The binder, an antibody Fv, covers a surface made mostly of loops, where exposed aromatic rings and prolines lie among accessible backbone groups and a small acidic patch. This surface belongs to a dinitrogenase iron-molybdenum cofactor biosynthesis domain-containing protein from Sphingomonadaceae.

Target: MSHSALSRPEPSARTALLVTHSHEGTVLCPFFSKCDGLLIIDPDNGSREFRAREDDTPDAMCDLILKTGVHRLVLGFIGGPAAQKLRAAGIDIRLGSGALAVDELVIGFDDLPAAWAHPDGACADQ

Starting binder: VH: QVQLVQSGAEVRKPGASVKVSCKASGDINDELIISWVRQAPGQGLEWMGSIAPAYGETAYAQKFQGRVTITADESTSTAYMELSSLRSEDTAIYYCARKEVFSQILTSWGKGTLVTVSS VL: DIQMTQSPSTLSASIGDRVTITCRASEGIFGYLAWYQQKPGKAPKLLIYKASTLYSGAPSRFSGSGSGTDFTLTISSLQPDDFATYYCQQFRSQELTFGGGTKLEIK

This is the structural model for those sequences.
């Protein structure tokens, strides 16, 4: 494993997506248990990287996402515990559309709906 | 197309809990998401939470965190919503609805379950 | 929470009228808005999603417009079947919130 942590910048555009591979190509997958893995796209330099899921549990998928070092994630649904874990690591989680190609989702990331509108995680309020 | 069948009306006293069921049938797959929405008499709609039964993962509205527990039994395609520490203002019709994962809209609705909280 | 404000709360209209109902979000939601129709004793029914896209099976006399914070639902020529309560719903996130509703009554 190469150690590239020397000055790895916070790449604003580097984005992970949950994906499934099909005859029509790589498409967004909504759920951890349904996906083939993560597709990581950096639109600034055009790099693409696929990391297959290792285990079908939500915790294993969260760990896989965290290992990528991304701060941008696209999926279709995420539960509270998983979202809290990923958001605590500074990951911005957005909800994609199955009608859009993965590159369109990455380019249009800032326009995607957030998985949670506010990161307040507040317990009780009035 | 998905059909949602909810359990019958419930009457509870303040401080008790209630558990409402929602059985899905029809064209079901592992992308099913069930959402719970309540409507107090003469009032609007209020989202409580959602579950993806294939994952067992839940998302709760902040207002209901700590009082609502949403679960599912994938083998029976049934979601459950349990609301605890009931108060009179929890009197409402509780709907389950199918949430479309990519558009976040509620496409198929159950008929609702009336929960009455009275002393 | 993103708060949704509908107006008017009640509207009286006659068959054949053109009716407009408004919905305002407390912050920008782009076009992530849906409209539902609810008749007494029934569950809500989806009419429009993504602000302006008519849902399958909804009558073509319904249309939606708006983006950002201000949205409208329009019924071009009111029919007897249209007397109901209408709700807007934002889905800018998984935290869904609804407007307070607009009850459309026969005049």
């Amino acid at each position: 494993m190469s150690h590239s942590a020397l000055s790895r910048p916070e790449p604003s555009a580097r984005t992970a997506l949950l994906v499934t591979h099909s005859h029509e190509g790589t498409v967004l997958c909504p759920f951890f248990s349904k996906c083939d893995g993560l597709l990581i796209i950096d639109p600034d330099n055009g790099s693409r990287e696929f990391r297959a899921r290792e285990d079908d549990t939500p915790d294993a998928m969260c760990d896989l996402i965290l290992k990528t070092g991304v701060h941008r994630l696209v999926l279709g649904f995420i539960g509270g515990p998983a979202a809290q874990k990923l958001r605590a690591a500074g990951i911005d989680i957005r909800l994609g559309s199955g009608a859009l190609a993965v590159d369109e989702l990455v380019i249009g990331f800032d326009d995607l709906p957030a998985a949670w509108a506010h990161p307040d995680g507040a317990c009780a309020d009035q | 197309q998905v059909q949602l069948v909810q359990s019958g009306a419930e009457v509870r006293k303040p401080g008790a809990s209630v558990k409402v069921s929602c059985k899905a049938s029809g064209d079901i797959n592992d992308e099913l998401i069930i959402s719970w929405v309540r409507q107090a008499p003469g009032q609007g709609l209020e989202w409580m939470g959602s579950i993806a039964p294939a994952y067992g993962e839940t998302a709760y509205a902040q207002k209901f965190q700590g009082r609502v527990t949403i679960t599912a039994d994938e083998s029976t395609s049934t979601a459950y919503m349990e609301l605890s520490s009931l108060r009179s203002e929890d009197t409402a019709i509780y709907y389950c609805a199918r949430k479309e994962v990519f558009s976040q809209i509620l496409t198929s609705w159950g008929k609702g379950t009336l929960v009455t909280v009275s002393s | 929470d993103i708060q949704m404000t509908q107006s008017p709360s009640t509207l009286s209209a006659s068959i054949g009228d053109r009716v407009t109902i408004t919905c305002r979000a407390s912050e920008g939601i782009f076009g992530y808005l849906a409209w539902y129709q609810q008749k007494p004793g029934k569950a809500p029914k989806l009419l429009i999603y993504k602000a302006s896209t008519l849902y399958s099976g909804a009558p073509s006399r319904f249309s939606g417009s708006g983006s950002g914070t201000d949205f409208t639902l329009t019924i071009s020529s009111l029919q007897p079947d249209d007397f109901a309560t209408y709700y807007c719903q934002q889905f800018r996130s998984q935290e869904l919130t609804f407007g307070g509703g607009t009850k459309l009554e026969i005049k």

All structures and outcomes here are computed, and none has been confirmed by experiment. Binder residues are marked VH or VL and numbered sequentially along each chain; unmarked residues are the target's. Each variant is built on and compared with the reference, the best design so far.

## Variant 1

Problem: With VL Ser93 to Thr and VL Gln94 to Ile in CDR-L3, is predicted binding tighter, looser or the same?

Solution: Looser, so both are dropped. VL Ile94 still touches Ala115 but loses glutamine's Leu95 contact and hydrogen bonds to the Ile78 and Ala115 backbones. VL Thr93 keeps only Trp116, and neighbouring VL Glu95 loses its contacts, suggesting that the loop as a whole sits less securely.

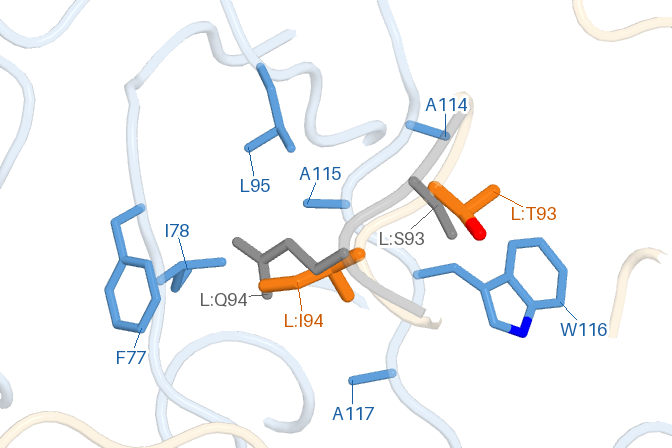
VL Gln94 to Ile and VL Ser93 to Thr near Ile78, Ala115 and Trp116, with old side chains gray, new ones orange and target residues blue. Here and below, any dashes link polar atoms that lie close in one sampled model; the text follows the consensus of the predictions, so the two can differ.

## Variant 2

Problem: Is modelled binding diminished by VH Phe102 to Arg in CDR-H3 with VL Gln94 to Phe?

Solution: Yes, greatly, and the reference stands. VH Phe102 normally rests against Leu28, Pro30, Gly76 and Gly96 through Gly98, an uncharged patch that probably suits arginine poorly. The variant cannot be placed reliably on the target, so its contacts are unknown.

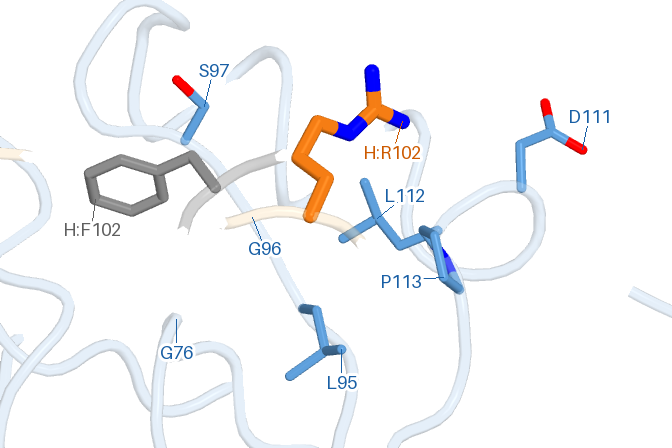
VH Phe102 to Arg, shown with Gly76, Gly96 and Ser97.

## Variant 3

Problem: Are VH Ser50 to Met, VH Tyr55 to Trp and VH Thr58 to Pro, all in CDR-H2, a predicted downgrade?

Solution: No, essentially a lateral move, and none is kept. Methionine meets Phe77, which serine only grazes, while tryptophan trades Phe31 and Ser33 for Phe32, Pro58 and Phe77. Proline preserves the backbone hydrogen bond with Gly80. VL Glu95 loses its bond to Ala117, so gains and losses may cancel.

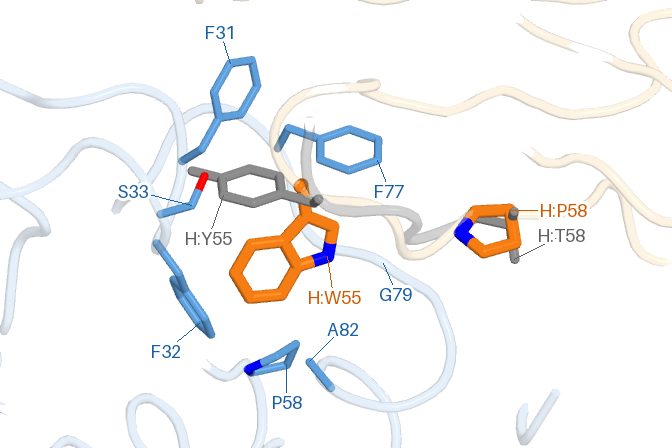
VH Tyr55 to Trp and VH Thr58 to Pro near Phe31, Phe32 and Phe77.

## Variant 4

Problem: What is the computed outcome of VH Glu31 to Lys in CDR-H1 with VL Tyr32 to Phe in CDR-L1?

Solution: Roughly unchanged binding, and the reference stays. Lysine lies against Pro30 and Phe31 as glutamate does, though VH Asp30 loses its salt bridge with Lys34. Phenylalanine keeps the Pro113 contact but lacks the hydroxyl that bonds to the Asp111 backbone. New packing elsewhere on Phe31 and Phe77 may compensate.

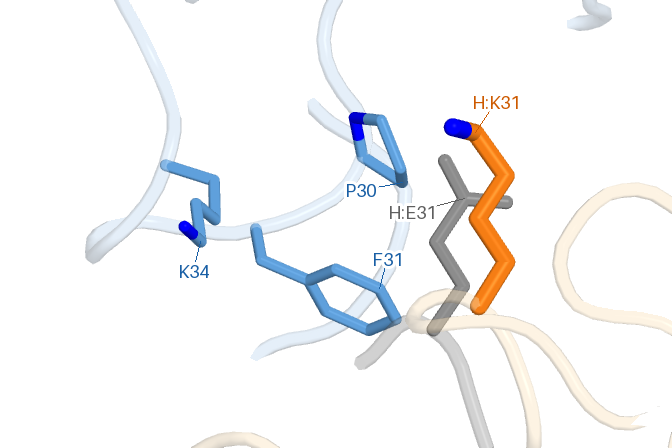
VH Glu31 to Lys beside Pro30, Phe31 and Lys34.

## Variant 5

Problem: Would VH Glu31 to Lys, with VL Phe30 to Lys in CDR-L1, hurt the binder's predicted grip?

Solution: No, it would improve it, and both enter the reference. Where phenylalanine merely leans on Asp111, VL Lys30 forms a salt bridge with it and hydrogen-bonds to the Asp110 backbone. VH Lys31 retains Pro30 and Phe31, and packing on Phe77 increases. Charge pairing is a plausible explanation, although neither substitution is tested alone.

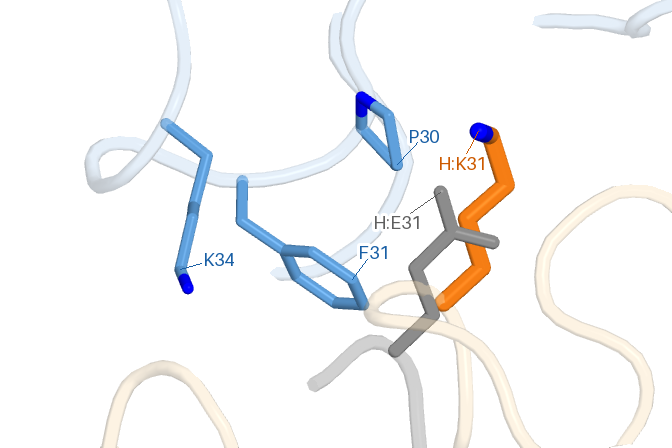
VH Glu31 to Lys, shown with Pro30, Phe31 and Lys34.

## Variant 6

Problem: Is predicted binding preserved with VL Glu27 to Val in CDR-L1 and VL Ser93 to Thr?

Solution: Preserved and improved, so both are carried forward. Threonine, one methyl group larger, adds Ala114 to serine's contacts with Trp116 and Ala117. Valine gives up glutamate's faint contact with His118 and Pro119. Snugger CDR-L3 packing may help, and threonine evidently need not cause the decline seen in variant 1.

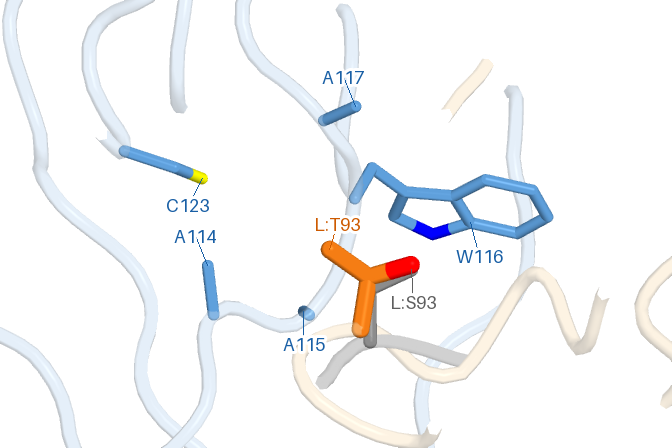
VL Ser93 to Thr beside Ala114, Trp116 and Ala117.

## Variant 7

Problem: Do VL Gly28 to Asp and VL Tyr32 to Leu, both in CDR-L1, leave modelled binding tighter, looser or the same?

Solution: Looser, and neither is kept. Leucine still reaches Pro113 but cannot make tyrosine's hydrogen bond to Asp111, and the VL Lys30 salt bridge disappears too. VL position 28 has no lasting contact either way, though an added negative charge might be unwelcome in this loop facing the acidic patch.

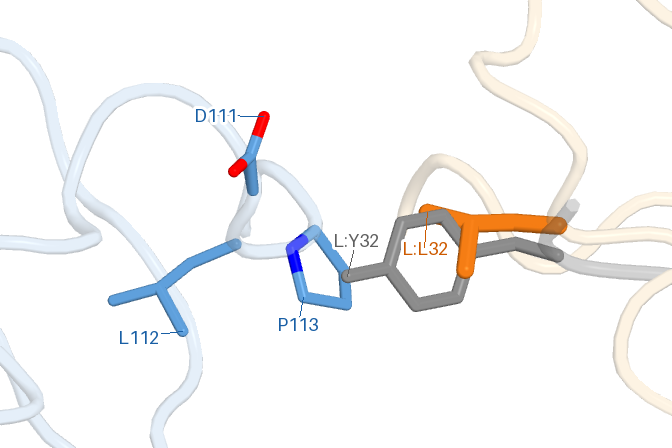
VL Tyr32 to Leu near Asp111, Leu112 and Pro113.

## Variant 8

Problem: Is computed binding diminished by VL Ile29 to Tyr in CDR-L1 with VL Gln94 to Ile?

Solution: Yes, sharply, so both are discarded. Tyrosine gains a contact with Pro113, and VL Ile94 settles against Phe77 and Ile78. However, glutamine's hydrogen bond to the Ile78 backbone is lost, as is that from VL Tyr32 to Asp111. Here extra nonpolar contact apparently fails to repay lost polar bonds.

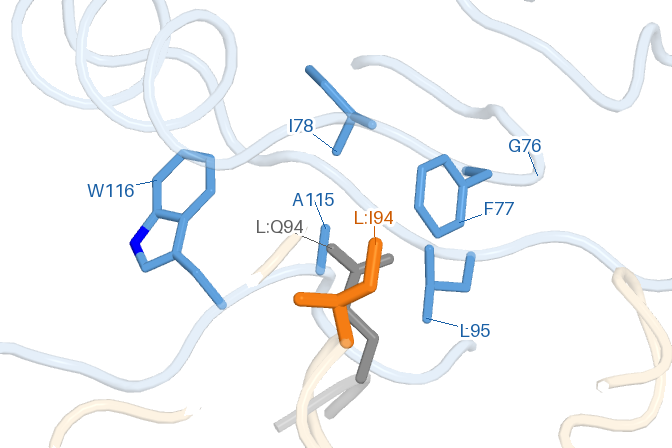
VL Gln94 to Ile among Phe77, Ile78 and Ala115.

## Variant 9

Problem: Should VH Lys31 to Glu with VL Gln94 to Met be considered a predicted downgrade?

Solution: No, it comes out about level, leaving the reference in place. VH position 31 touches Pro30 and Phe31 with either charge. Methionine forfeits the Ile78 hydrogen bond but fits against Phe77, Ile78, Leu95 and Ala115. Its flexible, unbranched chain may mimic glutamine better than isoleucine does.

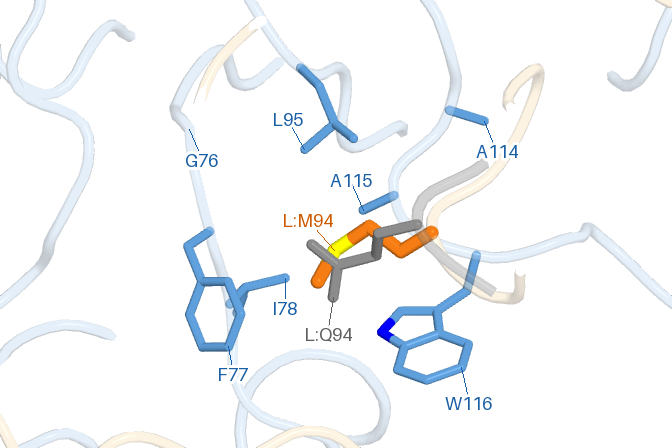
VL Gln94 to Met among Phe77, Ile78, Leu95 and Ala115.

## Variant 10

Problem: What is the modelled outcome of VH Ile105 to Val in CDR-H3, VL Lys30 to Gly and VL Gln94 to Arg?

Solution: Impaired binding, and none is retained. Glycine removes the packing and salt bridge with Asp111, a likely cost. Arginine keeps a hydrogen bond to Ile78, but its backbone bond shifts from Ala115 to Ala114. VH position 105 makes no steady contact before or after.

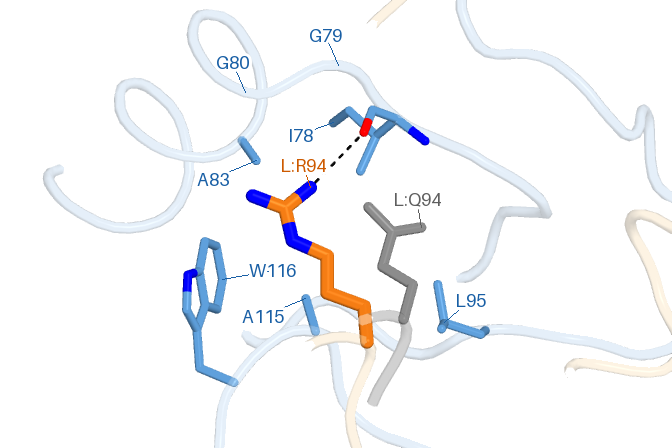
VL Gln94 to Arg near Ile78, Ala115 and Trp116.

## Variant 11

Problem: Would VH Ser50 to Ala, with VH Gln104 to Glu in CDR-H3, hurt the expected grip?

Solution: Yes, it would weaken it, so the reference holds. Alanine still meets Phe77 and glutamate still meets Leu95, but a carboxylate cannot donate glutamine's hydrogen bond to the Gly76 backbone. VH Glu57 also loses bonds to the Phe32 and Ser33 backbones, which may add to the cost.

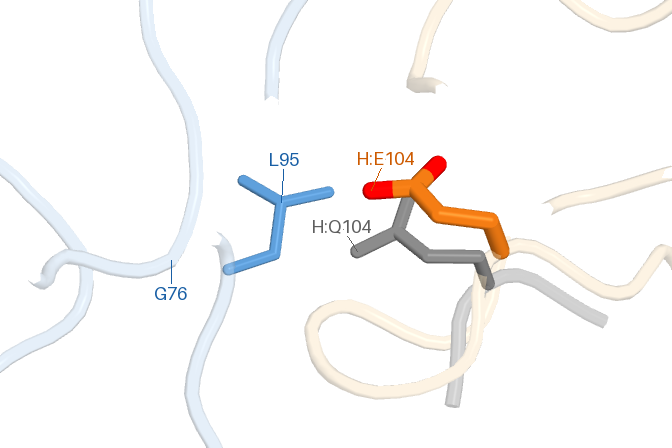
VH Gln104 to Glu beside Gly76 and Leu95.

## Variant 12

Problem: Is predicted binding preserved with VH Asp30 to Asn in CDR-H1, VH Phe102 to Leu and VL Lys30 to Glu?

Solution: No, it is greatly reduced, and all three are dropped. Of the broad patch under the phenylalanine ring, leucine reaches only Ser97. VL Glu30 loses lysine's hold on Asp111 and is probably repelled by it. VH position 30 just brushes Phe31 in either form.

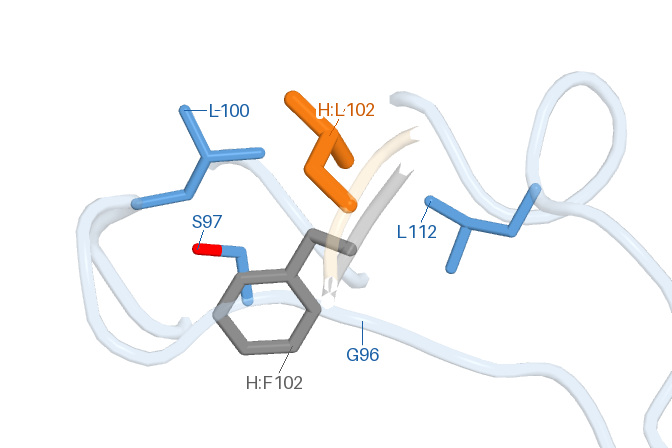
VH Phe102 to Leu near Gly96 and Ser97, with the old binder laid onto the new pose.

## Variant 13

Problem: With VH Thr58 to Ala, VH Ile105 to Val and, in CDR-L3, VL Phe91 to Trp, is computed binding tighter, looser or the same?

Solution: Tighter, and all three join the reference. VH Ala58 makes a backbone hydrogen bond with Gly80, which threonine by now only skims. The larger tryptophan ring turns a glancing touch on Pro113 into full contact, while VH Val105 has no steady partner. CDR-H2 also rearranges its bonds around Phe32 and Ser33, so several effects may contribute.

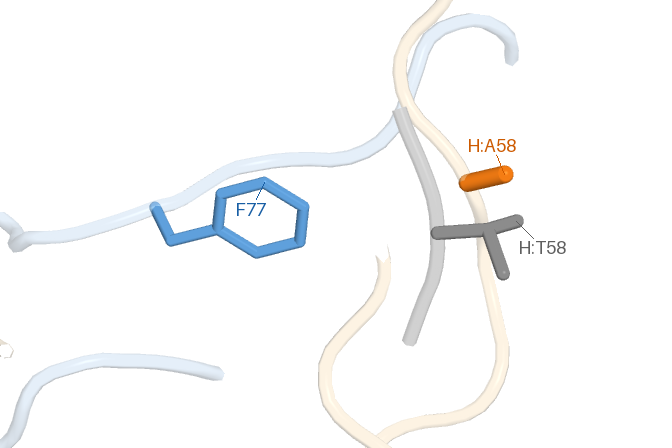
VH Thr58 to Ala, shown with Phe77.

## Variant 14

Problem: Is modelled binding diminished by VH Asp30 to Asn and VH Lys31 to Phe?

Solution: No, it is about the same, and neither is adopted. Asparagine touches Lys34 as aspartate does, while phenylalanine adds Cys29 and Phe31 to lysine's Pro30 contact. The contacts do not explain why this brings no gain.

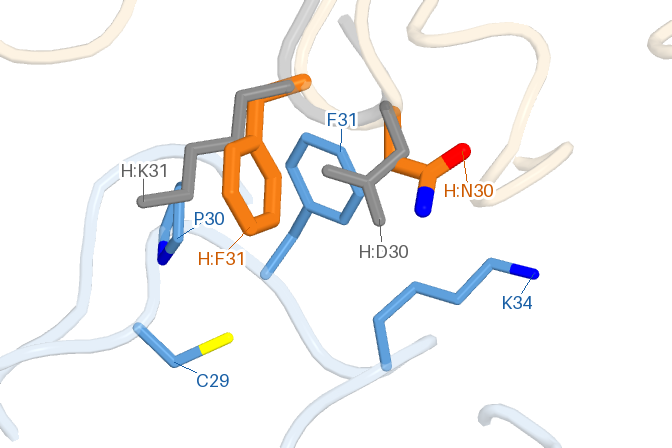
VH Lys31 to Phe and VH Asp30 to Asn near Cys29, Pro30, Phe31 and Lys34.

## Variant 15

Problem: Does VH Phe102 to Ile with VL Tyr32 to Leu count as a predicted downgrade?

Solution: Yes, a downgrade, and both are set aside. Isoleucine keeps Gly96 and Ser97 but loses Leu28 through Pro30, Gly76 and Gly98. Leucine again lacks the hydrogen bond to Asp111. Both branched side chains seem to lack the reach of the rings they replace.

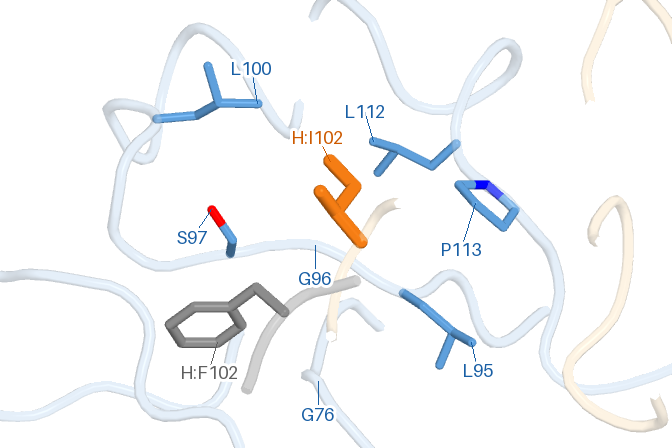
VH Phe102 to Ile near Gly76, Gly96 and Ser97.

## What the target wants

The best design is variant 13, predicted to bind far better than the start, with a confidently modelled interface. It carries VH Glu31 to Lys, VH Thr58 to Ala, VH Ile105 to Val, VL Glu27 to Val, VL Phe30 to Lys, VL Phe91 to Trp and VL Ser93 to Thr.

Final binder: VH: QVQLVQSGAEVRKPGASVKVSCKASGDINDKLIISWVRQAPGQGLEWMGSIAPAYGEAAYAQKFQGRVTITADESTSTAYMELSSLRSEDTAIYYCARKEVFSQVLTSWGKGTLVTVSS VL: DIQMTQSPSTLSASIGDRVTITCRASVGIKGYLAWYQQKPGKAPKLLIYKASTLYSGAPSRFSGSGSGTDFTLTISSLQPDDFATYYCQQWRTQELTFGGGTKLEIK

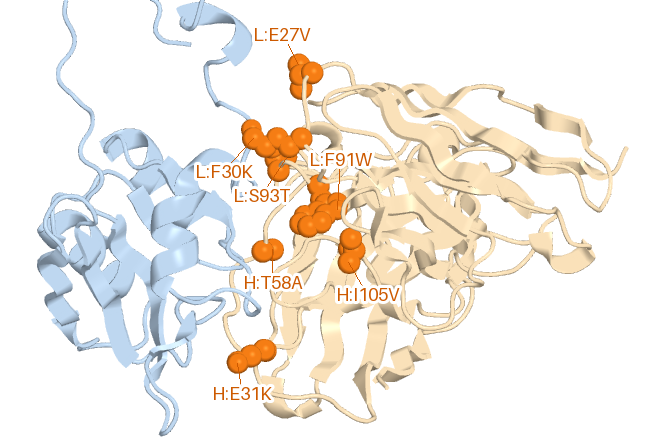
The final complex, with the target pale blue, the binder pale orange and side chains that differ from the start as orange spheres.

Because substitutions always come in groups, single-position preferences are inferences. The predictions favor an aromatic ring at VH 102 spanning the patch between Pro30 and Gly96, with VH Ile33 and CDR-H2 covering Phe31 and Phe77. They favor VL Tyr32 and VL Trp91 against Pro113, and VL Thr93 against Trp116. Lysine suits VL 30 beside Asp111, although the final model shows packing there without the salt bridge. Glutamine, which can both pack and bond to exposed backbone, suits VH 104 and VL 94, where methionine is also tolerated. VH 31 accepts either charge or a ring.

The predictions disfavor arginine or branched aliphatic side chains at VH 102, leucine at VL 32, glycine or glutamate at VL 30, glutamate at VH 104, and isoleucine, phenylalanine or arginine at VL 94.